# Mutating an antibody Fv against Rhizobium acyl carrier protein

The starting design is an antibody Fv that sits across a helical face and adjoining loop of acyl carrier protein from Rhizobium. All structures and binding effects here are computational predictions, not measurements.

Target: MSDVAERVKKTIAGYLDIPTDDVSDRASFSDDLGLDSLAMMELVIAFEEEFSVEFDDRSVEATKTVADAIAAVSALCSPPE

Starting design: VH: QVQLVQSGAEVKKPGSSVKVSCKASGGSISSSTVSWVRQAPGQGLEWMGWILPRFDAANYAQKFQGRVIITADESSNTAYMELNSLKSEDTAVYYCAKRRRPGPGPGGPGLGFALDIWGQGTMVTVSS VL: DIVLTQTPLSLPVSLGDQASISCRSSQSLLRYGLHNYLHWYLQKPGQSPKLLIYKASNRASGVPDRFSGSGSGTDFTLKISRVEAEDLGVYFCSQSGSSEPLTFGAGTKLELK

The predicted pose of the binder on its target:
Amino acid sequence: MSDVAERVKKTIAGYLDIPTDDVSDRASFSDDLGLDSLAMMELVIAFEEEFSVEFDDRSVEATKTVADAIAAVSALCSPPE
Amino acid sequence: QVQLVQSGAEVKKPGSSVKVSCKASGGSISSSTVSWVRQAPGQGLEWMGWILPRFDAANYAQKFQGRVIITADESSNTAYMELNSLKSEDTAVYYCAKRRRPGPGPGGPGLGFALDIWGQGTMVTVSS
Amino acid sequence: DIVLTQTPLSLPVSLGDQASISCRSSQSLLRYGLHNYLHWYLQKPGQSPKLLIYKASNRASGVPDRFSGSGSGTDFTLKISRVEAEDLGVYFCSQSGSSEPLTFGAGTKLELK
Repeated sequence: MSDVAERVKKTIAGYLDIPTDDVSDRASFSDDLGLDSLAMMELVIAFEEEFSVEFDDRSVEATKTVADAIAAVSALCSPPE
Repeated sequence: QVQLVQSGAEVKKPGSSVKVSCKASGGSISSSTVSWVRQAPGQGLEWMGWILPRFDAANYAQKFQGRVIITADESSNTAYMELNSLKSEDTAVYYCAKRRRPGPGPGGPGLGFALDIWGQGTMVTVSS
Repeated sequence: DIVLTQTPLSLPVSLGDQASISCRSSQSLLRYGLHNYLHWYLQKPGQSPKLLIYKASNRASGVPDRFSGSGSGTDFTLKISRVEAEDLGVYFCSQSGSSEPLTFGAGTKLELK
């Protein structure tokens, strides 16, 4: 598991106040974790703070699963060039 | 450590509008929602809506849809609630409130949060 | 909307009594199998509400341990083991479930007999 993947799961687990091991890569934020659109936006703020990155509106809307979040954060953390 | 300070009391005539300000200090308003809650004299608490300033996202309780506008100005660290077409039944104390950052404790996920930081309240009196 | 029904609406006590306040939700407030998003506030006369208990059973910072919350799903209870004068006021339960507007119970006034 990549450092980004583990840190994303820890951020999600911290937001939900659950064990990190209970955060599945396949979990849907809405269907499996019960997040509404407000909760999702707040979780995105938590990702932005943890990783010093900035999501745009399109990335927020496209982030539906834990795996999506890992991919989005990984892309935003990629070195320039 | 975040504190919320609201604008002063107002006396308004029916049909007019009021805009209440809520300035944060000791932390940014942008990291979590700011909610507006009112309380008519001798009555319970009634949620009006929230704004999440980072995304300029707002949502309003159905009762106030079309009459309330909630905005934020991140540069002045201030949220606003404007209530239009005032009636005598809008006489109430209006509070802004927020939660701390999401995480362990009162911060919880989204609408599953507790409001642990409250402004002092703004009395709005609507009388003819 | 999720309706929160508090009982009693008025609770006369003597100082030193145990007090118990009930909040019943029209829908389950249990989320992800772990947390109940039911909170308790105290509003003293002339003051803003103050958070006492969050997520059903957790005391907010600075809240004395004579306050305890319990319950799950739809039925929740706030207990005060020994009422002190500073505890008098109106207690509200609140829910902040995932897809519903934020709502409050009607309040329970804790007052001296």

Heavy- and light-chain residues carry H: and L:, and unprefixed residues are the target's. Numbering is sequential along each chain.

In CDR-H2, H:F55 packs against M41, V44, I45 and V60, while H:R54 pairs with E48 and hydrogen-bonds to the target's F55 backbone. CDR-H3 covers Y15 and E42, and the light chain meets the loop around D17. Each mutant is compared with its parent, the best design so far.

## H:S30L, H:S32G, H:F55Y

After these mutations, the binder is predicted to hold the target far more loosely than the parent does. H:Y55 loses V44 and V60, and H:R54 loses its backbone hydrogen bond, suggesting that a hydroxyl fits this nonpolar patch poorly. Both serines' marginal contacts also disappear.

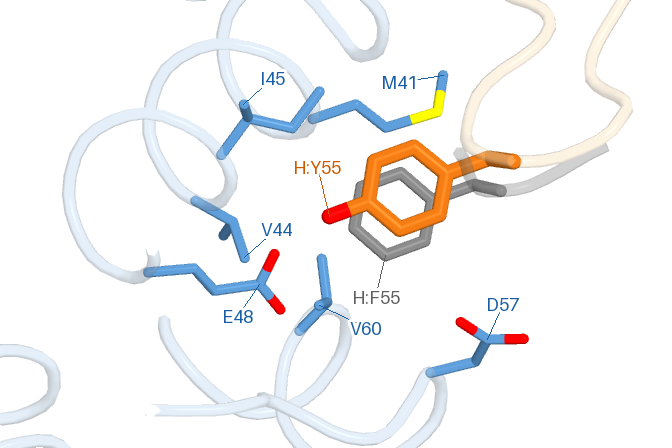
H:F55Y beside M41, V44, I45 and V60, with the old side chain gray, the new one orange and target residues blue. Throughout, dashed lines are the polar contacts of just the one model drawn; the discussion ignores those that don't recur across predictions.

## H:S30K, H:F55D, L:Y32F

There is reason to expect much weaker binding from this combination. The short, charged H:D55 retains only M41, and the H:R54 backbone bond again breaks. H:K30 finds no steady partner, while L:F32 adds packing on L16.

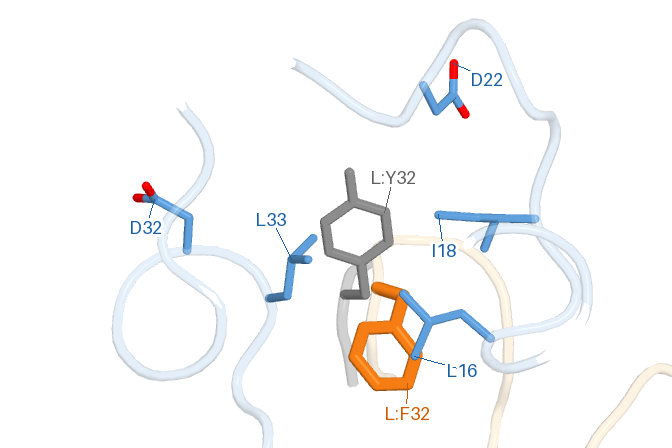
L:Y32F near target L16, I18 and L33.

## H:S31R, H:R99Y, L:L34R

These mutations help predicted binding, and the mutant becomes the parent. H:R31 packs on I45 and forms a salt bridge with E49, both of which serine only grazed. H:Y99 trades a salt bridge to E42 for a hydrogen bond and packing, and L:R34 reaches P19 and D22. Long cationic side chains plausibly suit this acidic surface, though no mutation is isolated.

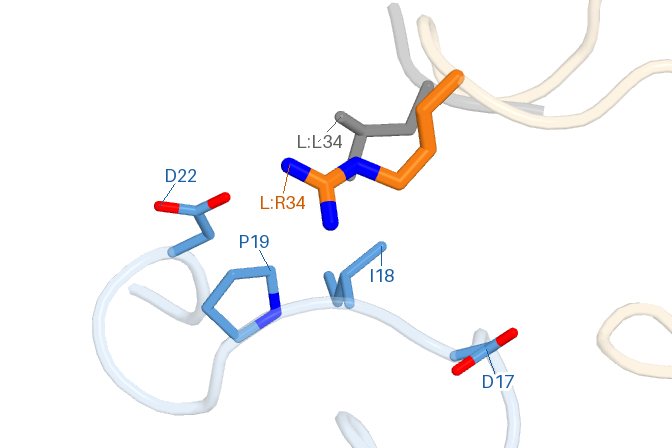
L:L34R beside I18, P19 and D22.

## H:F55K, H:G107I, L:H35S

Placed in the parent, this set shifts computed binding very unfavorably. H:K55 gains a salt bridge to E48 but gives up V44 and V60. H:I107 loses glycine's backbone bond to Y15, and L:S35 loses histidine's hold on L16 and D17.

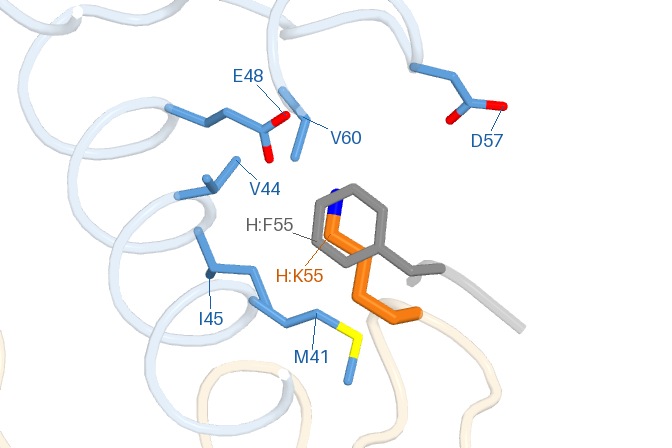
H:F55K near M41, V44, I45 and E48.

## L:G33N, L:G97D

With this pair, the modelled binder grips more tightly, and both mutations carry forward. L:N33 only brushes L16, and L:D97 makes no steady contact. L:H35 gains a hydrogen bond to D17 and H:L111 packs on L38, but L:R34 loses its partners. The contacts do not clearly explain the gain.

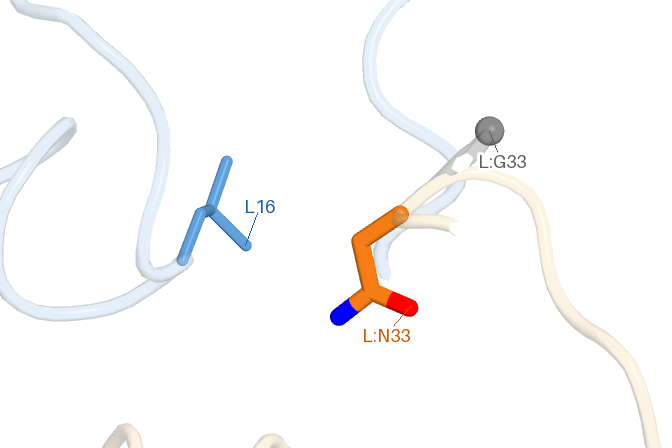
L:G33N beside L16.

## H:R31D, H:Y99R

Weaker binding is expected from these mutations. H:D31 loses packing on I45 and the salt bridge to E49, putting an acid near an acid. H:R99 restores the original salt bridge to E42, but the parent's arrangement appears preferable.

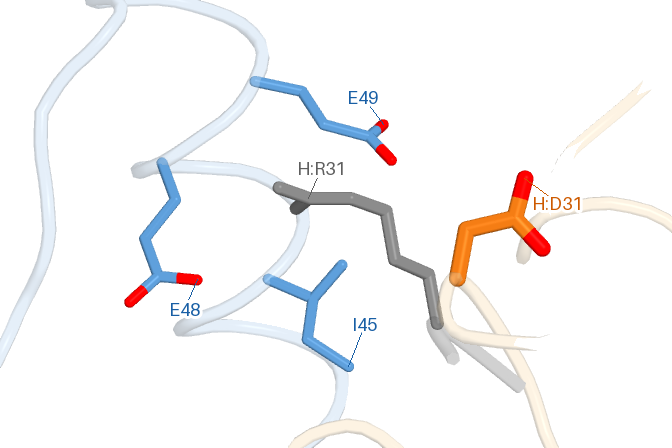
H:R31D near I45, E48 and E49.

## H:L52Y, H:R54Y, L:Y32D

This combination badly hurts predicted binding. No reliable pose emerges, so new contacts cannot be read. In the parent, H:L52 packs on M41 and I45, H:R54 pairs with E48, and L:Y32 rests on L16; disturbing any of these could contribute.

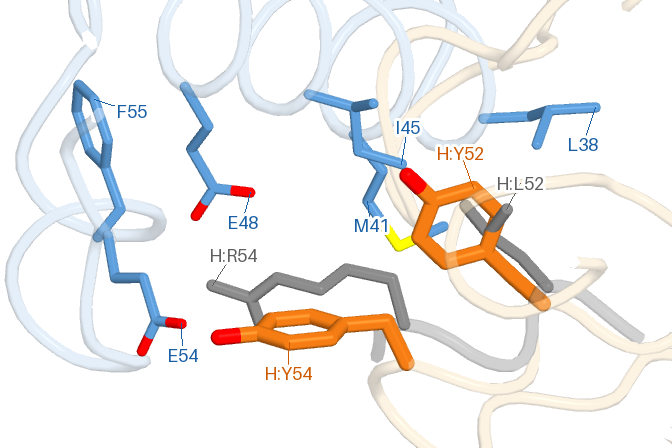
H:R54Y and H:L52Y, laid onto the parent's pose, near M41, I45 and E48.

## H:T33I, H:G103Y

Introducing this pair moves predicted binding sharply downward. H:I33 adds packing on E42, and H:Y103 packs on Y15. However, H:P102 leaves Y15 and H:G110 loses its backbone bonds to Y15 and E42, suggesting that the added bulk displaces CDR-H3.

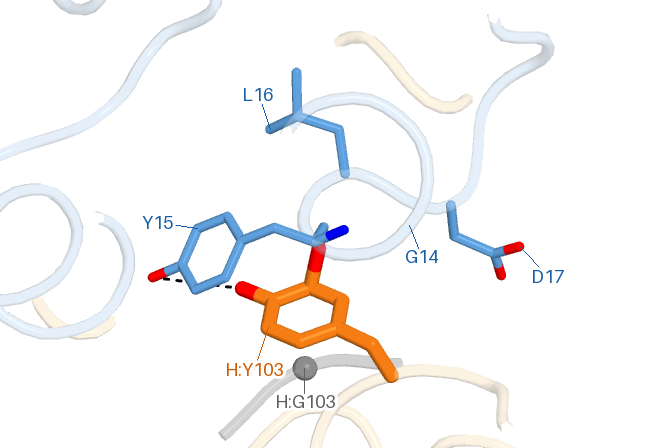
H:G103Y near G14, Y15 and L16.

## H:R31G, H:T33S, H:R54E

After these changes, the predicted hold is far looser. The binder's placement becomes uncertain. The arginines that paired with E49 and E48 are gone, and H:E54 would probably repel E48. H:S33 also lacks the methyl group of the threonine that packed on L38.

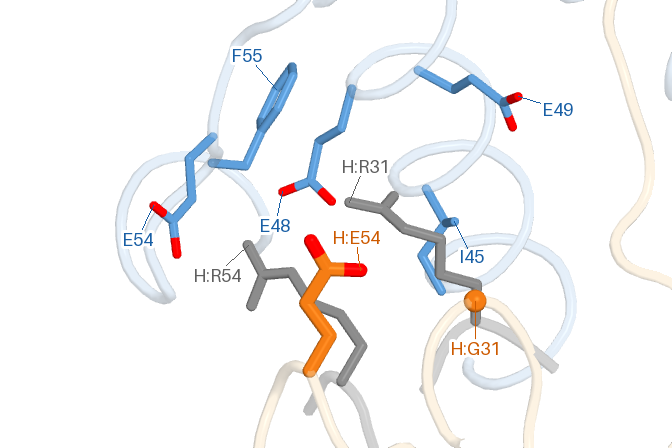
H:R54E and H:R31G near I45, E48 and E49.

## H:T33V, H:G110N

Binding is expected to strengthen, making this mutant the new parent. The pose shifts: H:V33 packs on E42 instead of L38, and H:N110 hydrogen-bonds to D17, replacing glycine's backbone bonds to Y15 and E42. H:R101 settles against Y15 and E42, while H:P109 leaves Y15 and L16 and H:F55 leaves V60. The gain may reflect this overall reseating.

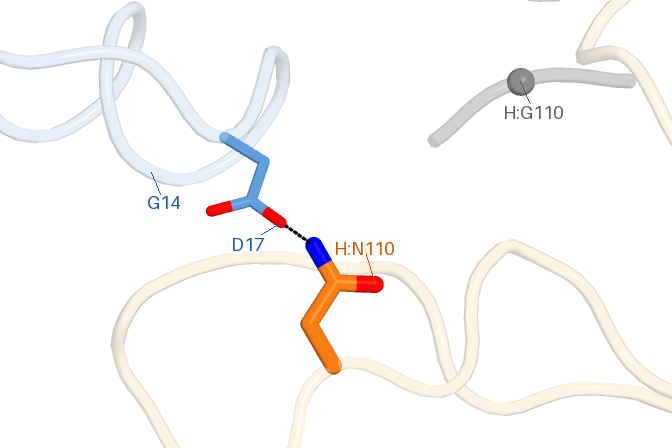
H:G110N near G14 and D17, with the old binder laid onto the new pose.

## H:P102A, H:G103K, H:P104M

These CDR-H3 mutations hurt modelled binding. H:A102 loses Y15, H:K103 finds no partner, and H:M104 keeps T11 but loses G14. H:N110 also releases D17. The prolines may shape the loop as well as supply packing.

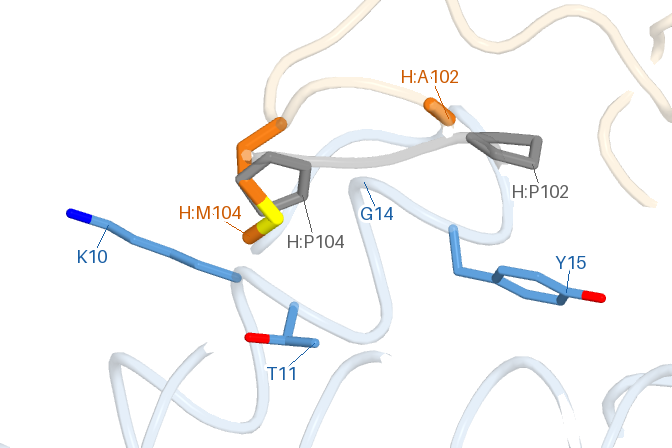
H:P104M and H:P102A near T11, G14 and Y15.

## H:V33T, L:N33G

Placed in the parent, these reversions shift predicted binding unfavorably. H:T33 returns to L38, and L:G33 loses the hydrogen bond that asparagine makes to the L16 backbone in the parent. The H:R101–Y15 and H:N110–D17 contacts also lapse, so one or both replaced residues probably support the shifted pose.

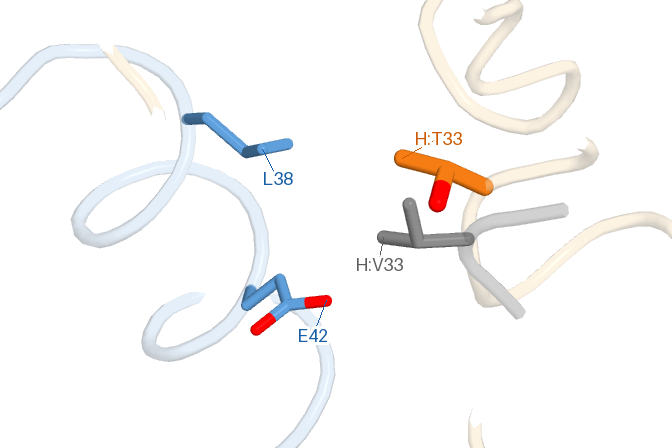
H:V33T beside L38 and E42.

## H:P102E, L:S98Y

With these mutations, the binder is predicted to hold on much more loosely. Neither new side chain makes steady contact, whereas proline packed on Y15 and serine lay lightly against the surface around D36. H:R101 loses Y15 and I45, and H:N110 loses D17. Glutamate is plausibly a poor match for this acidic target.

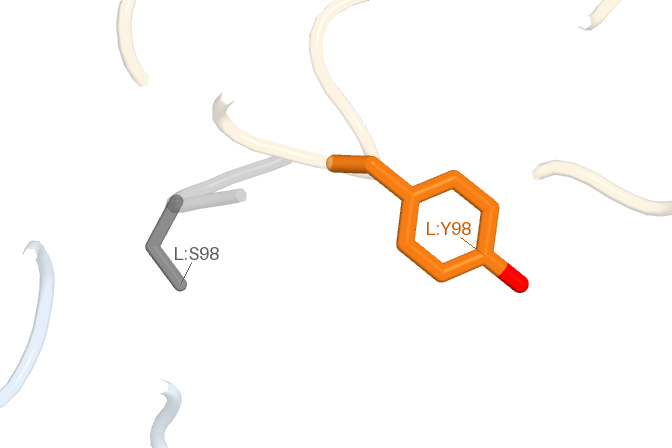
L:S98Y, with the old binder laid onto the new pose and no target residue close enough to draw.

## H:V33L, H:Y99Q

There is reason to expect weaker binding from this pair. H:L33 packs on L38 instead of E42, and H:Q99 only skims E42, lacking tyrosine's packing and hydrogen bond. H:R101 also leaves E42, so thinner coverage of that glutamate may explain the decline.

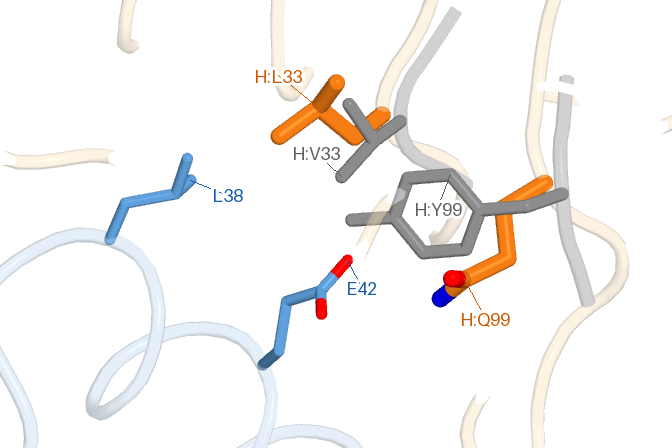
H:V33L and H:Y99Q around L38 and E42.

## H:F55L, H:Y99D, L:S98F

This set greatly harms computed binding. H:L55 loses V44, and H:D99 puts a negative charge beside E42. L:F98 packs on L35, D36 and A39, but the pose shifts and H:R101 loses Y15, E42 and I45.

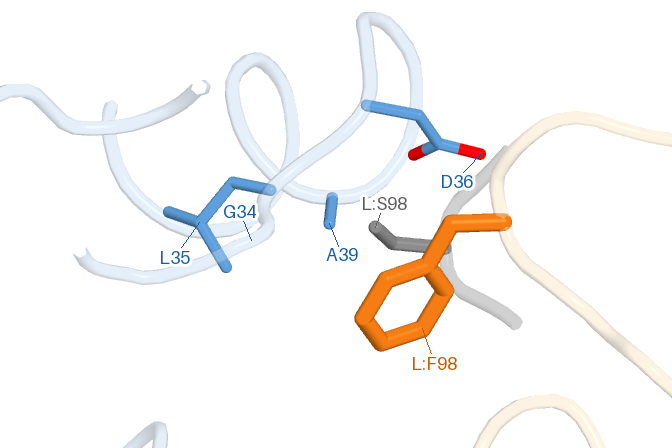
L:S98F near L35, D36 and A39, with the old binder laid onto the new pose.

## H:P102A, L:S99T

These small substitutions shift predicted binding unfavorably. H:A102 only grazes Y15, H:F113 leaves it, and H:N110 releases D17. L:T99 brushes D36 just as serine did, making the lost proline the likelier cause, though it is not isolated.

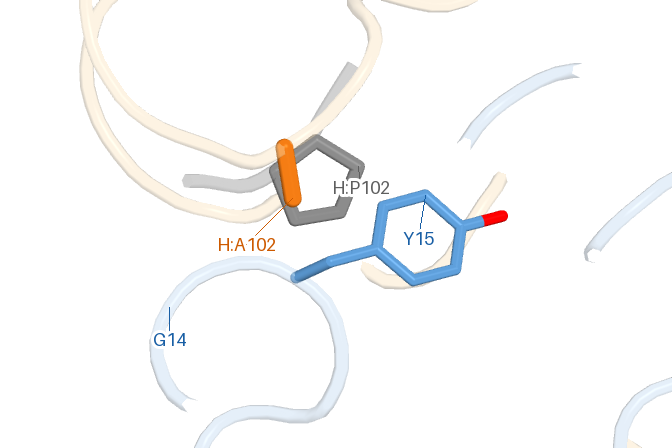
H:P102A beside G14 and Y15.

## The best design

The best design carries H:S31R, H:T33V, H:R99Y, H:G110N, L:G33N, L:L34R and L:G97D. It has a confidently modelled interface and is predicted to bind far better than the start.

Final design: VH: QVQLVQSGAEVKKPGSSVKVSCKASGGSISRSVVSWVRQAPGQGLEWMGWILPRFDAANYAQKFQGRVIITADESSNTAYMELNSLKSEDTAVYYCAKYRRPGPGPGGPNLGFALDIWGQGTMVTVSS VL: DIVLTQTPLSLPVSLGDQASISCRSSQSLLRYNRHNYLHWYLQKPGQSPKLLIYKASNRASGVPDRFSGSGSGTDFTLKISRVEAEDLGVYFCSQSDSSEPLTFGAGTKLELK

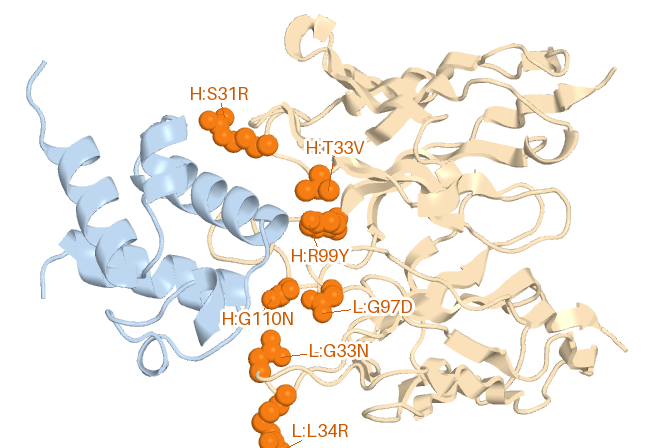
The final complex, with the target pale blue, the binder pale orange and side chains that differ from the start as orange spheres.

## What the target wants

The predictions favor nonpolar packing bordered by positive charge, although mutations always come in groups and individual roles are inferred. H:F55, H:L52 and H:W50 cover the patch formed by L38, M41, V44 and I45. Arginines at H:31, H:54 and H:101 pack on I45 and pair with E48 or E49.

At E42, the favored partners are a compact valine at H:33 and a tyrosine that both packs and hydrogen-bonds at H:99. Prolines at H:102 and H:104 fit the surface from T11 to Y15. The L16–D17 edge suits hydrogen-bond donors at H:110, L:33 and L:35, with L:K55 countering the charge of D17.

The predictions argue against acids facing the target's glutamates, replacing H:F55, H:R54 or H:P102, and adding bulk at H:103 or L:98, where new packing, if any, accompanies losses in CDR-H3.